Designing a minibinder against a signal recognition particle protein

The target is a protein from the Rhizobium/Agrobacterium group annotated as signal recognition particle, and the sequence here may be a single domain of it. Its binding site combines a short loop with neighbouring helices that carry both hydrophobic and positively charged side chains.

Target sequence: MKPTLILAPLLMFATAVYAAPDKVSGQIAVQLGTVLAAEDFCGLTYDHKMIEAYIEKNVPADDMGFPSFLELMTSGRKAKQKRMTPSAKAAHCAQISRVAKANGFIR

Starting binder, 67 residues: QPPFDPVEFFRRRAFELYEQHGNPAEAFKEAYLEADRLAEQYGVEPGDGYEEELLEIYQELEEAAAQ

In silico complex, binder last:
Amino acid sequence: MKPTLILAPLLMFATAVYAAPDKVSGQIAVQLGTVLAAEDFCGLTYDHKMIEAYIEKNVPADDMGFPSFLELMTSGRKAKQKRMTPSAKAAHCAQISRVAKANGFIR
Amino acid sequence: QPPFDPVEFFRRRAFELYEQHGNPAEAFKEAYLEADRLAEQYGVEPGDGYEEELLEIYQELEEAAAQ
């Protein structure tokens, strides 16, 4: 077996490809990141299996940009939550609870 | 004159970083974090749909990189 053939398979496994998620998956990451960032902030406890099922249903398995983009969006939303007034937090958490319940993340 | 526009800043910074280093994903990440820090520093709250606008710019950056 020649060394050149070995290098070709390694190029096929370039895991450093940080392609943007496709538009639909990116919008899901923004929306889900908002909900995920609010779990501790709103005193909620999500069912992790339901989060996984939501992603499996709505995000193509080969969208390699989605996990990193979701993490970035979640982190950005956590930073924004720190600047909410108590009234804004109450309104936000009421809406997050409705969205989380509608998607089965909480009962 | 508006004092600071996070979306316009992000667009300029993301393309600048891409031109310097040739990596669209890293350009997006650095520009996003910098825009967020500056918006906080200047007391500007980005509007609803901010991240969706940035995603659209990121897709333009990826398209430019594919040429």
């Amino acid at each position: 077996m020649k060394p050149t053939l070995i290098l070709a398979p390694l190029l096929m496994f370039a895991t450093a490809v940080y392609a943007a998620p496709d538009k639909v998956s990116g919008q899901i990451a923004v929306q889900l990141g908002t909900v995920l960032a609010a779990e501790d902030f709103c005193g909620l406890t999500y069912d992790h299996k339901m989060i996984e099922a939501y992603i499996e249903k709505n995000v193509p398995a080969d969208d390699m940009g989605f996990p990193s983009f979701l993490e970035l969006m979640t982190s950005g939303r956590k930073a924004k939550q720190k600047r909410m007034t108590p009234s804004a937090k109450a309104a936000h958490c009421a809406q997050i609870s409705r969205v989380a319940k509608a998607n089965g993340f909480i009962r | 004159q508006p004092p600071f526009d996070p979306v316009e800043f992000f667009r300029r910074r993301a393309f600048e970083l891409y031109e310097q280093h040739g990596n669209p994903a890293e350009a997006f990440k650095e520009a996003y974090l910098e825009a967020d820090r500056l918006a906080e520093q200047y007391g500007v709250e980005p509007g609803d749909g901010y991240e969706e606008e940035l995603l659209e710019i990121y897709q333009e950056l990826e398209e430019a990189a594919a040429q």

The binder meets this site with its second and third helices. All structures and outcomes here are computed predictions, with no experimental measurement behind them. Each trial makes one or more replacements in the working design, meaning the best sequence so far.

1. K29L replaces a helix 2 lysine that has no steady contact with the target. The K29L variant is predicted to form a far tighter complex than the starting binder. Leu29 rests against target Ser75, while binder Ala25 reaches target Leu72 and binder Asp36 forms a salt bridge with target Lys80; binder Tyr32 loses its contact with Leu72. An uncharged side chain probably lets helix 2 settle more closely against this positively charged target helix. K29L is carried forward.

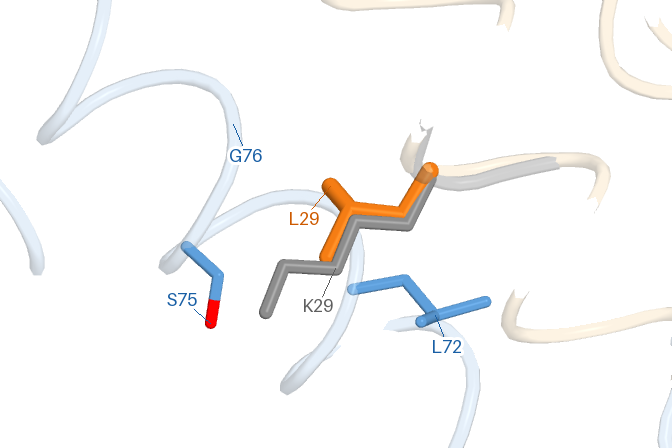
K29L beside target Leu72, Ser75 and Gly76, with the old side chain gray, the new one orange and target residues blue. Only one of the repeated predictions is pictured each time, with dashes for its possible hydrogen bonds; the discussion ignores those that don't recur across predictions.

2. E40D/Q59L alters both contact helices. Binder Glu40 pairs with target Arg83, while Gln59 touches target Ala20 and hydrogen-bonds to the backbone of target Pro21. The double replacement greatly reduces predicted affinity. No reliable bound arrangement emerges. Leucine cannot make the hydrogen bond, a possible cause, though this trial alone cannot separate the two changes.

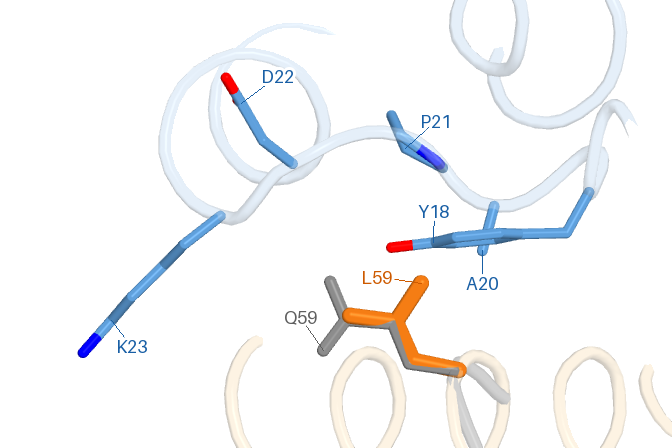
Q59L overlaid near target Ala20, Pro21, Asp22 and Lys23.

3. F28K/D36V/E52D changes three contacts. Binder Phe28 lies on target Phe69, Leu72 and Met73, Asp36 pairs with target Lys80 and Arg83, and Glu52 on helix 3 touches target Gln27. The sequence containing all three is expected to bind far more loosely, and its placement is uncertain. A charge on the hydrophobic patch and the loss of salt bridges are both plausible costs.

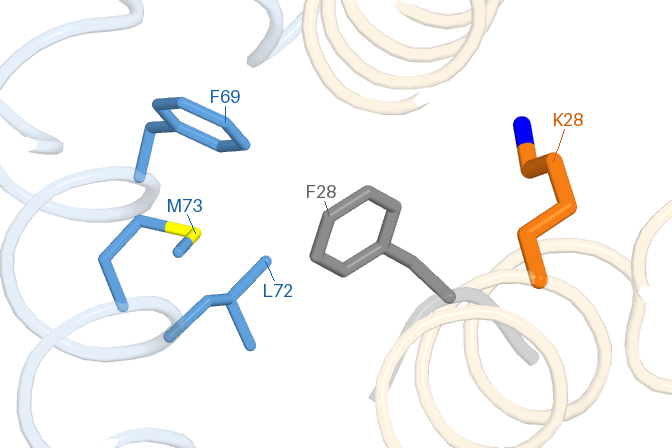
F28K overlaid near target Phe69, Leu72 and Met73.

4. E40D, now alone, shortens the helix 2 acid that pairs with target Arg83. Put simply, the modelled binder sticks about as well as before. Asp40 pairs with both Lys80 and Arg83 of the target, so either acid seems long enough. This points to Q59L as the trouble in trial 2. The working design keeps Glu40.

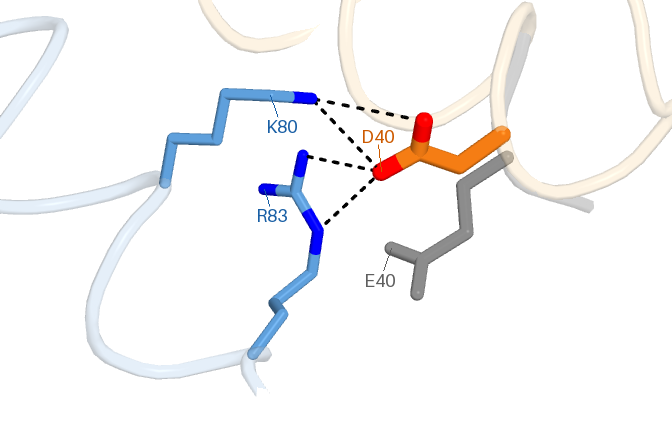
E40D with target Lys80 and Arg83.

5. L55A/Y58L/E62Y remodels helix 3. Binder Leu55 sits among target Pro21, Lys23, Gly26 and Phe69; Tyr58 covers target Ala20, Phe69 and Leu72; Glu62 touches target Ala19 and Ala20. For the computed complex, this is a strongly affinity-reducing change, leaving no dependable binding geometry. Smaller residues at 55 and 58 may hollow out the interface, but their effects are not isolated.

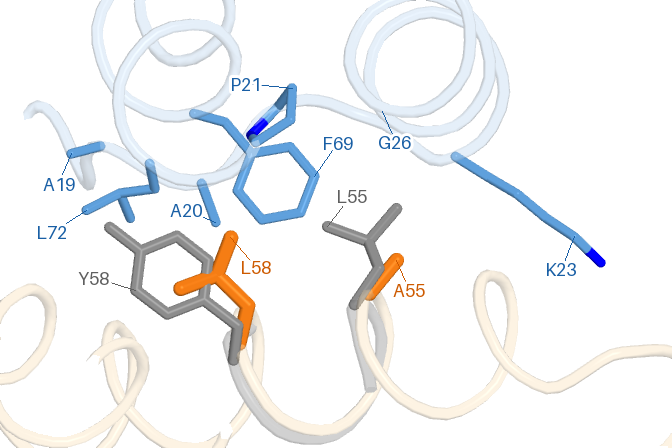
L55A and Y58L overlaid near target Ala20, Pro21, Lys23, Gly26, Phe69 and Leu72.

6. F28I/E52L/E62K replaces the binder's ring on target Phe69, Leu72 and Met73, along with its glutamates beside target Gln27 and the Ala19–Ala20 loop. Bearing these replacements, the binder is predicted to bind far less strongly, and it cannot be placed with confidence. Isoleucine may cover the patch less well than a flat ring, although either other change could be responsible.

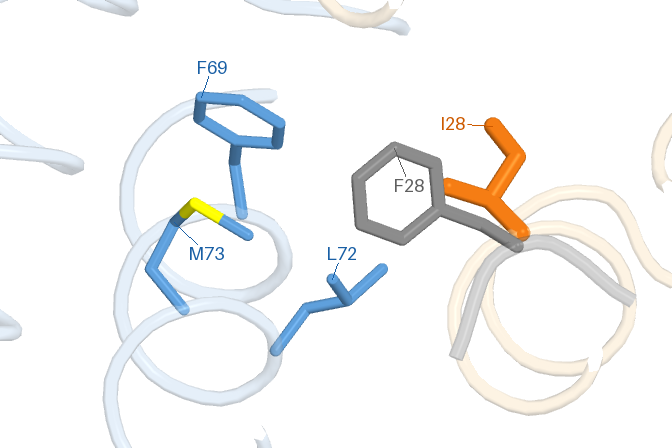
F28I with target Phe69, Leu72 and Met73.

7. G49N/E51D changes a loop glycine with no steady target contact and a helix 3 glutamate that touches target Val30 and pairs with target Arg77. The modelled complex is about as tight as that of the working design. Asp51 retains both contacts and Asn49 gains none, which probably explains the tolerance. Neither replacement is kept.

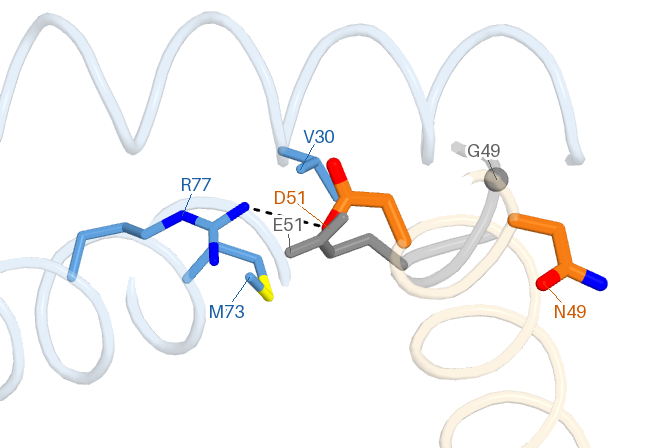
E51D and G49N with target Val30, Met73 and Arg77.

8. D36I/E40Q/Q59Y removes the binder's two acids facing target Lys80 and Arg83, plus its glutamine bonded to target Pro21. The combination reduces predicted affinity. The binder lies differently, with Ile36 against target Tyr18, Ala19 and Ala20, Gln40 grazing Tyr18, and Tyr59 on target Gly76 and Ala79. The lost polar contacts may have helped set its orientation.

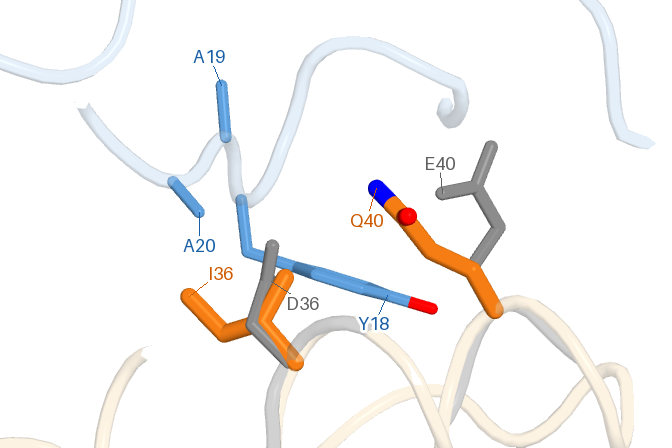
D36I and E40Q overlaid near target Tyr18, Ala19 and Ala20.

9. Q59M replaces only the glutamine that touches target Ala20 and bonds to the Pro21 backbone. The sequence containing Q59M is computed to bind far more loosely. Met59 still touches Ala20, but the hydrogen bond is gone. Since the side chains are similar in size, the amide is probably what matters.

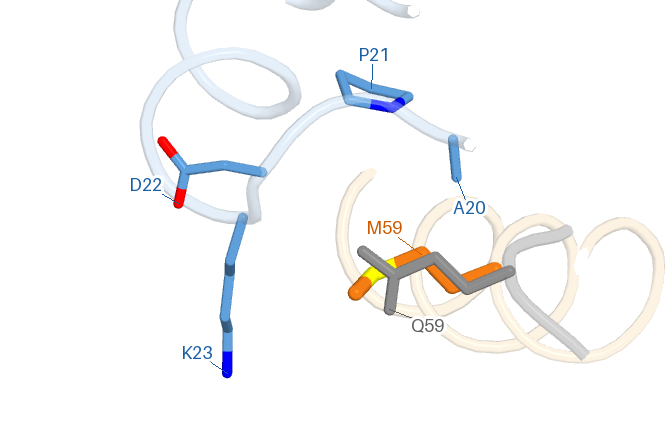
Q59M with target Ala20, Pro21, Asp22 and Lys23.

10. Y32I replaces the helix 2 tyrosine lying over target Met73 and Gly76. Put simply, the binder is expected to stick far less tightly, with no well-defined position on the target. Glycine leaves a shallow space on a helix surface, which a ring can probably fill better than a short, branched side chain.

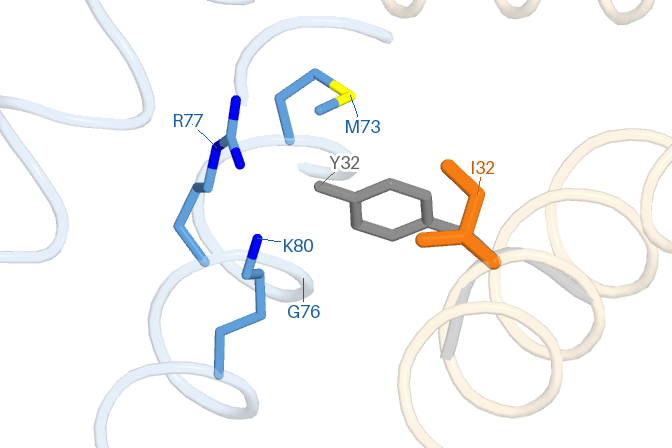
Y32I overlaid near target Met73, Gly76, Arg77 and Lys80.

11. D36I alone removes the aspartate paired with target Lys80 and Arg83. For the modelled complex, this is an affinity-reducing change. As in trial 8, the binder shifts, bringing Ile36 to target Tyr18 and Ala20. The acid therefore seems to help align helix 2 with the target's basic residues.

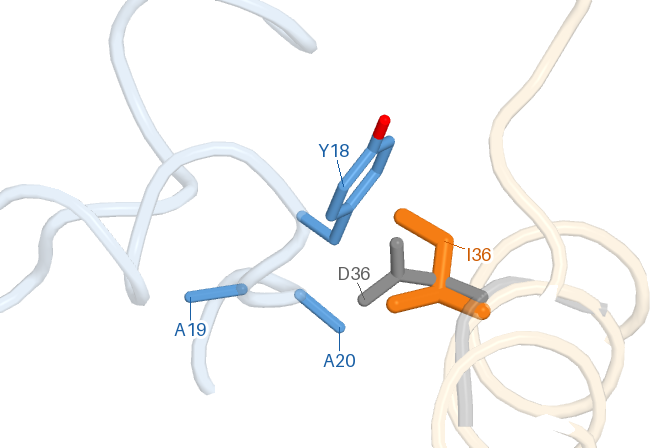
D36I overlaid near target Tyr18, Ala19 and Ala20.

12. L33I/E51D changes the helix 2 leucine on target Gly76 and the glutamate beside target Val30 and Arg77. Bearing this pair, the binder is predicted to bind more strongly. Ile33 now touches target Ala79, and Asp51 preserves both contacts. Binder Leu54 and Tyr58 also reach target Met73 and Pro21, respectively. Those two gains appeared without benefit in trial 7, so the fit of Ile33 may be the difference, though it is never tested alone. Both replacements join the working design.

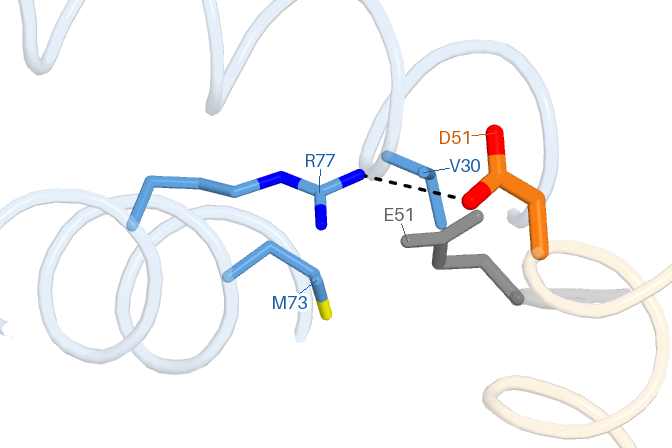
E51D with target Val30, Met73 and Arg77.

13. Q59F puts an aromatic ring where the binder's glutamine meets target Ala20 and Pro21. The predicted complex is far looser than that of the working design, and its geometry is unreliable. Like leucine and methionine, phenylalanine has no side-chain hydrogen-bond donor, and extra bulk apparently cannot compensate.

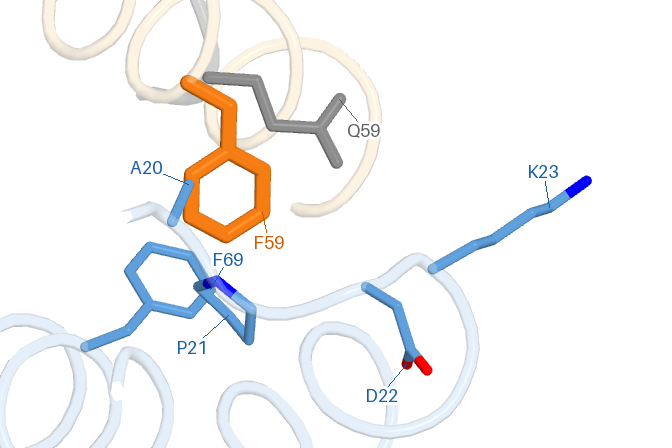
Q59F overlaid near target Ala20, Pro21, Lys23 and Phe69.

14. L29F/D51E enlarges the leucine on target Leu72 and Ser75 and restores glutamate beside target Val30 and Arg77. The pair sharply reduces computed affinity, and no convincing bound structure results. Glu51 was accommodated in earlier designs, so crowding by Phe29 is the likelier, though unproven, cause.

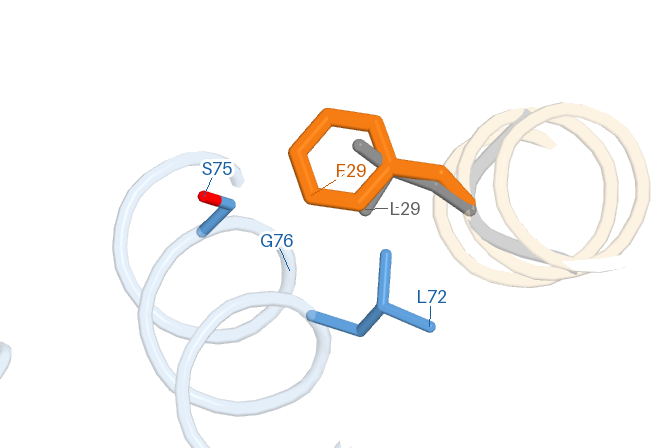
L29F overlaid near target Leu72, Ser75 and Gly76.

15. L54Y/Y58V redistributes bulk on helix 3, where Leu54 touches target Met73 and Tyr58 spans target Ala20, Pro21, Phe69 and Leu72. The sequence containing both is predicted to bind far more loosely. The binder changes position, with Val58 touching only target Leu72 and Tyr54 just brushing it. Losing the ring that links the target's loop and helix may be costly, as may crowding at 54.

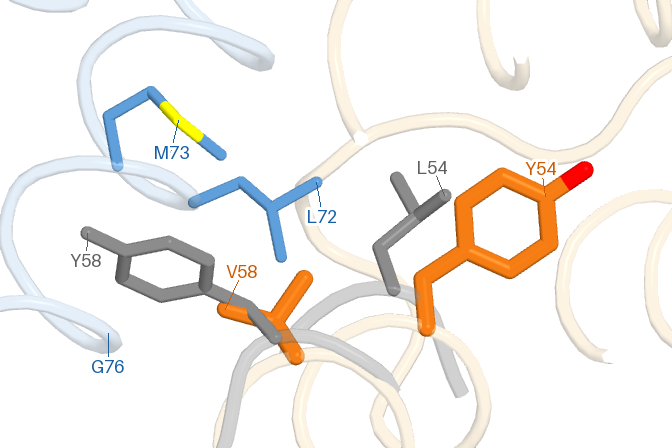
Y58V and L54Y overlaid near target Leu72, Met73 and Gly76.

16. D36N/L55R neutralizes the acid facing target Lys80 and Arg83 and puts a charge where leucine nestles among target Pro21, Lys23, Gly26 and Phe69. Put simply, the modelled binder sticks less tightly. It docks differently: Arg55 pairs with target Glu71 and touches Ser75, while Asn36 skims target Tyr18 to Ala20. The new salt bridge apparently does not repay the lost contacts.

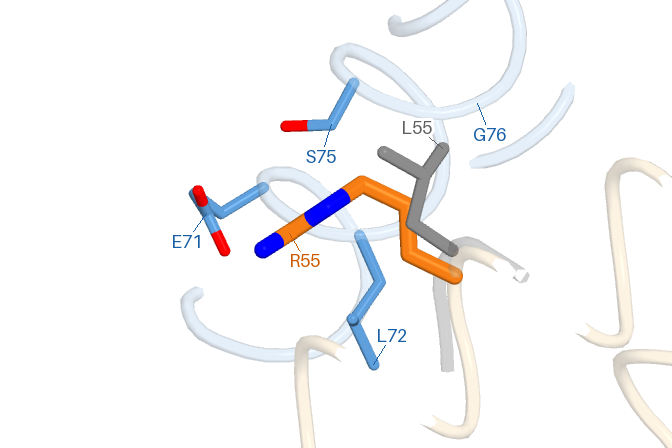
L55R overlaid near target Glu71, Leu72, Ser75 and Gly76.

17. F10L/Y32F/E40D changes a helix 1 residue with no steady target contact, the tyrosine that covers target Gly76 and hydrogen-bonds to Arg77, and the glutamate on target Arg83. For the computed complex, this is an affinity-enhancing change. Phe32 lies against target Met73, Gly76 and Arg77, while Leu10 stays off the interface. Binder Asp40 pairs with target Lys80 and Arg83, Asp36 switches to target Arg77, and Glu52 pairs with target Lys23. Keeping the ring while rearranging the salt bridges may improve the fit, but no single replacement can be credited, and E40D alone was neutral earlier. All three are carried forward.

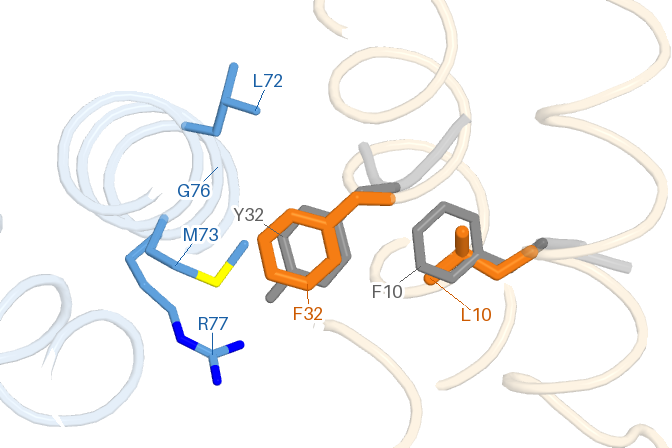
Y32F and F10L with target Leu72, Met73, Gly76 and Arg77.

18. E62Q removes the charge from a helix 3 residue touching target Ala19. Bearing E62Q, the binder is expected to bind with roughly unchanged strength. Gln62 keeps that contact, suggesting that charge matters little here. Binder Phe28 loses touch with target Leu72, for no evident reason. The working design retains Glu62.

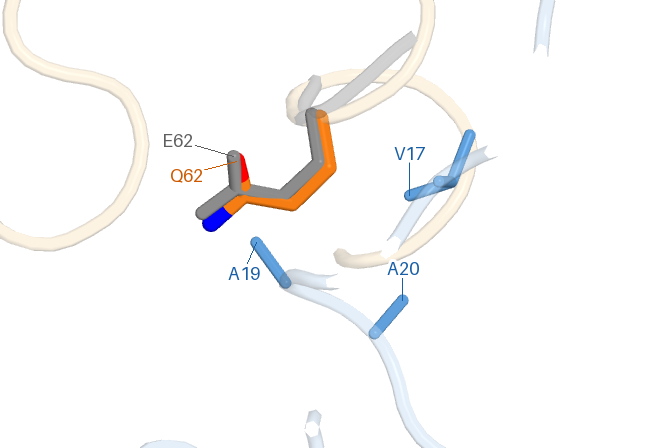
E62Q with target Val17, Ala19 and Ala20.

The best design is that of trial 17, carrying F10L/K29L/Y32F/L33I/E40D/E51D. It is predicted to bind far more tightly than the starting binder, and its interface is modelled with confidence.

Final sequence: QPPFDPVEFLRRRAFELYEQHGNPAEAFLEAFIEADRLADQYGVEPGDGYDEELLEIYQELEEAAAQ

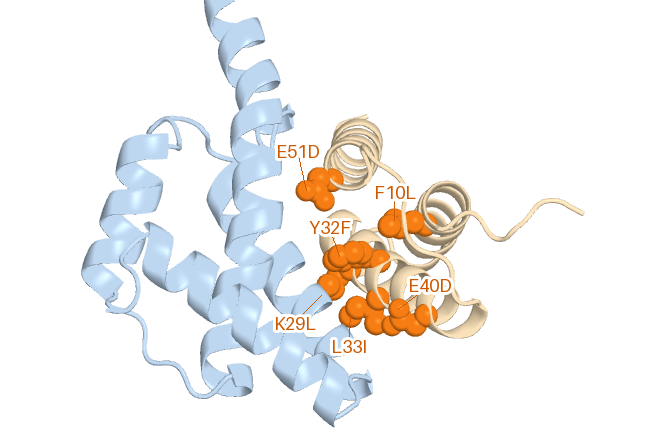
The whole final complex, with the target pale blue, the binder pale orange and side chains that differ from the start as orange spheres.

For this target, the predictions favor a hydrophobic centre. Binder Phe28, Leu55 and Tyr58 together cover target Phe69, Leu72, Met73 and the adjacent loop, and an aromatic ring at 32 lies over target Gly76. Leucine at 29, against target Leu72 and Ser75, gives the clearest single gain, and isoleucine fits at 33.

Around that centre, they favor acids at binder positions 36, 40 and 51, facing the target's Arg77, Lys80 and Arg83, with either length tolerated at 40 and 51. They also favor glutamine at 59, bonded to the backbone of target Pro21. The predictions argue most directly against a hydrophobic residue at 36 or 59 and against losing the ring at 32. Less directly, since these changes come only in combinations, they advise against enlarging residue 29, shrinking 28, 55 or 58, or placing a charge at 28 or 55.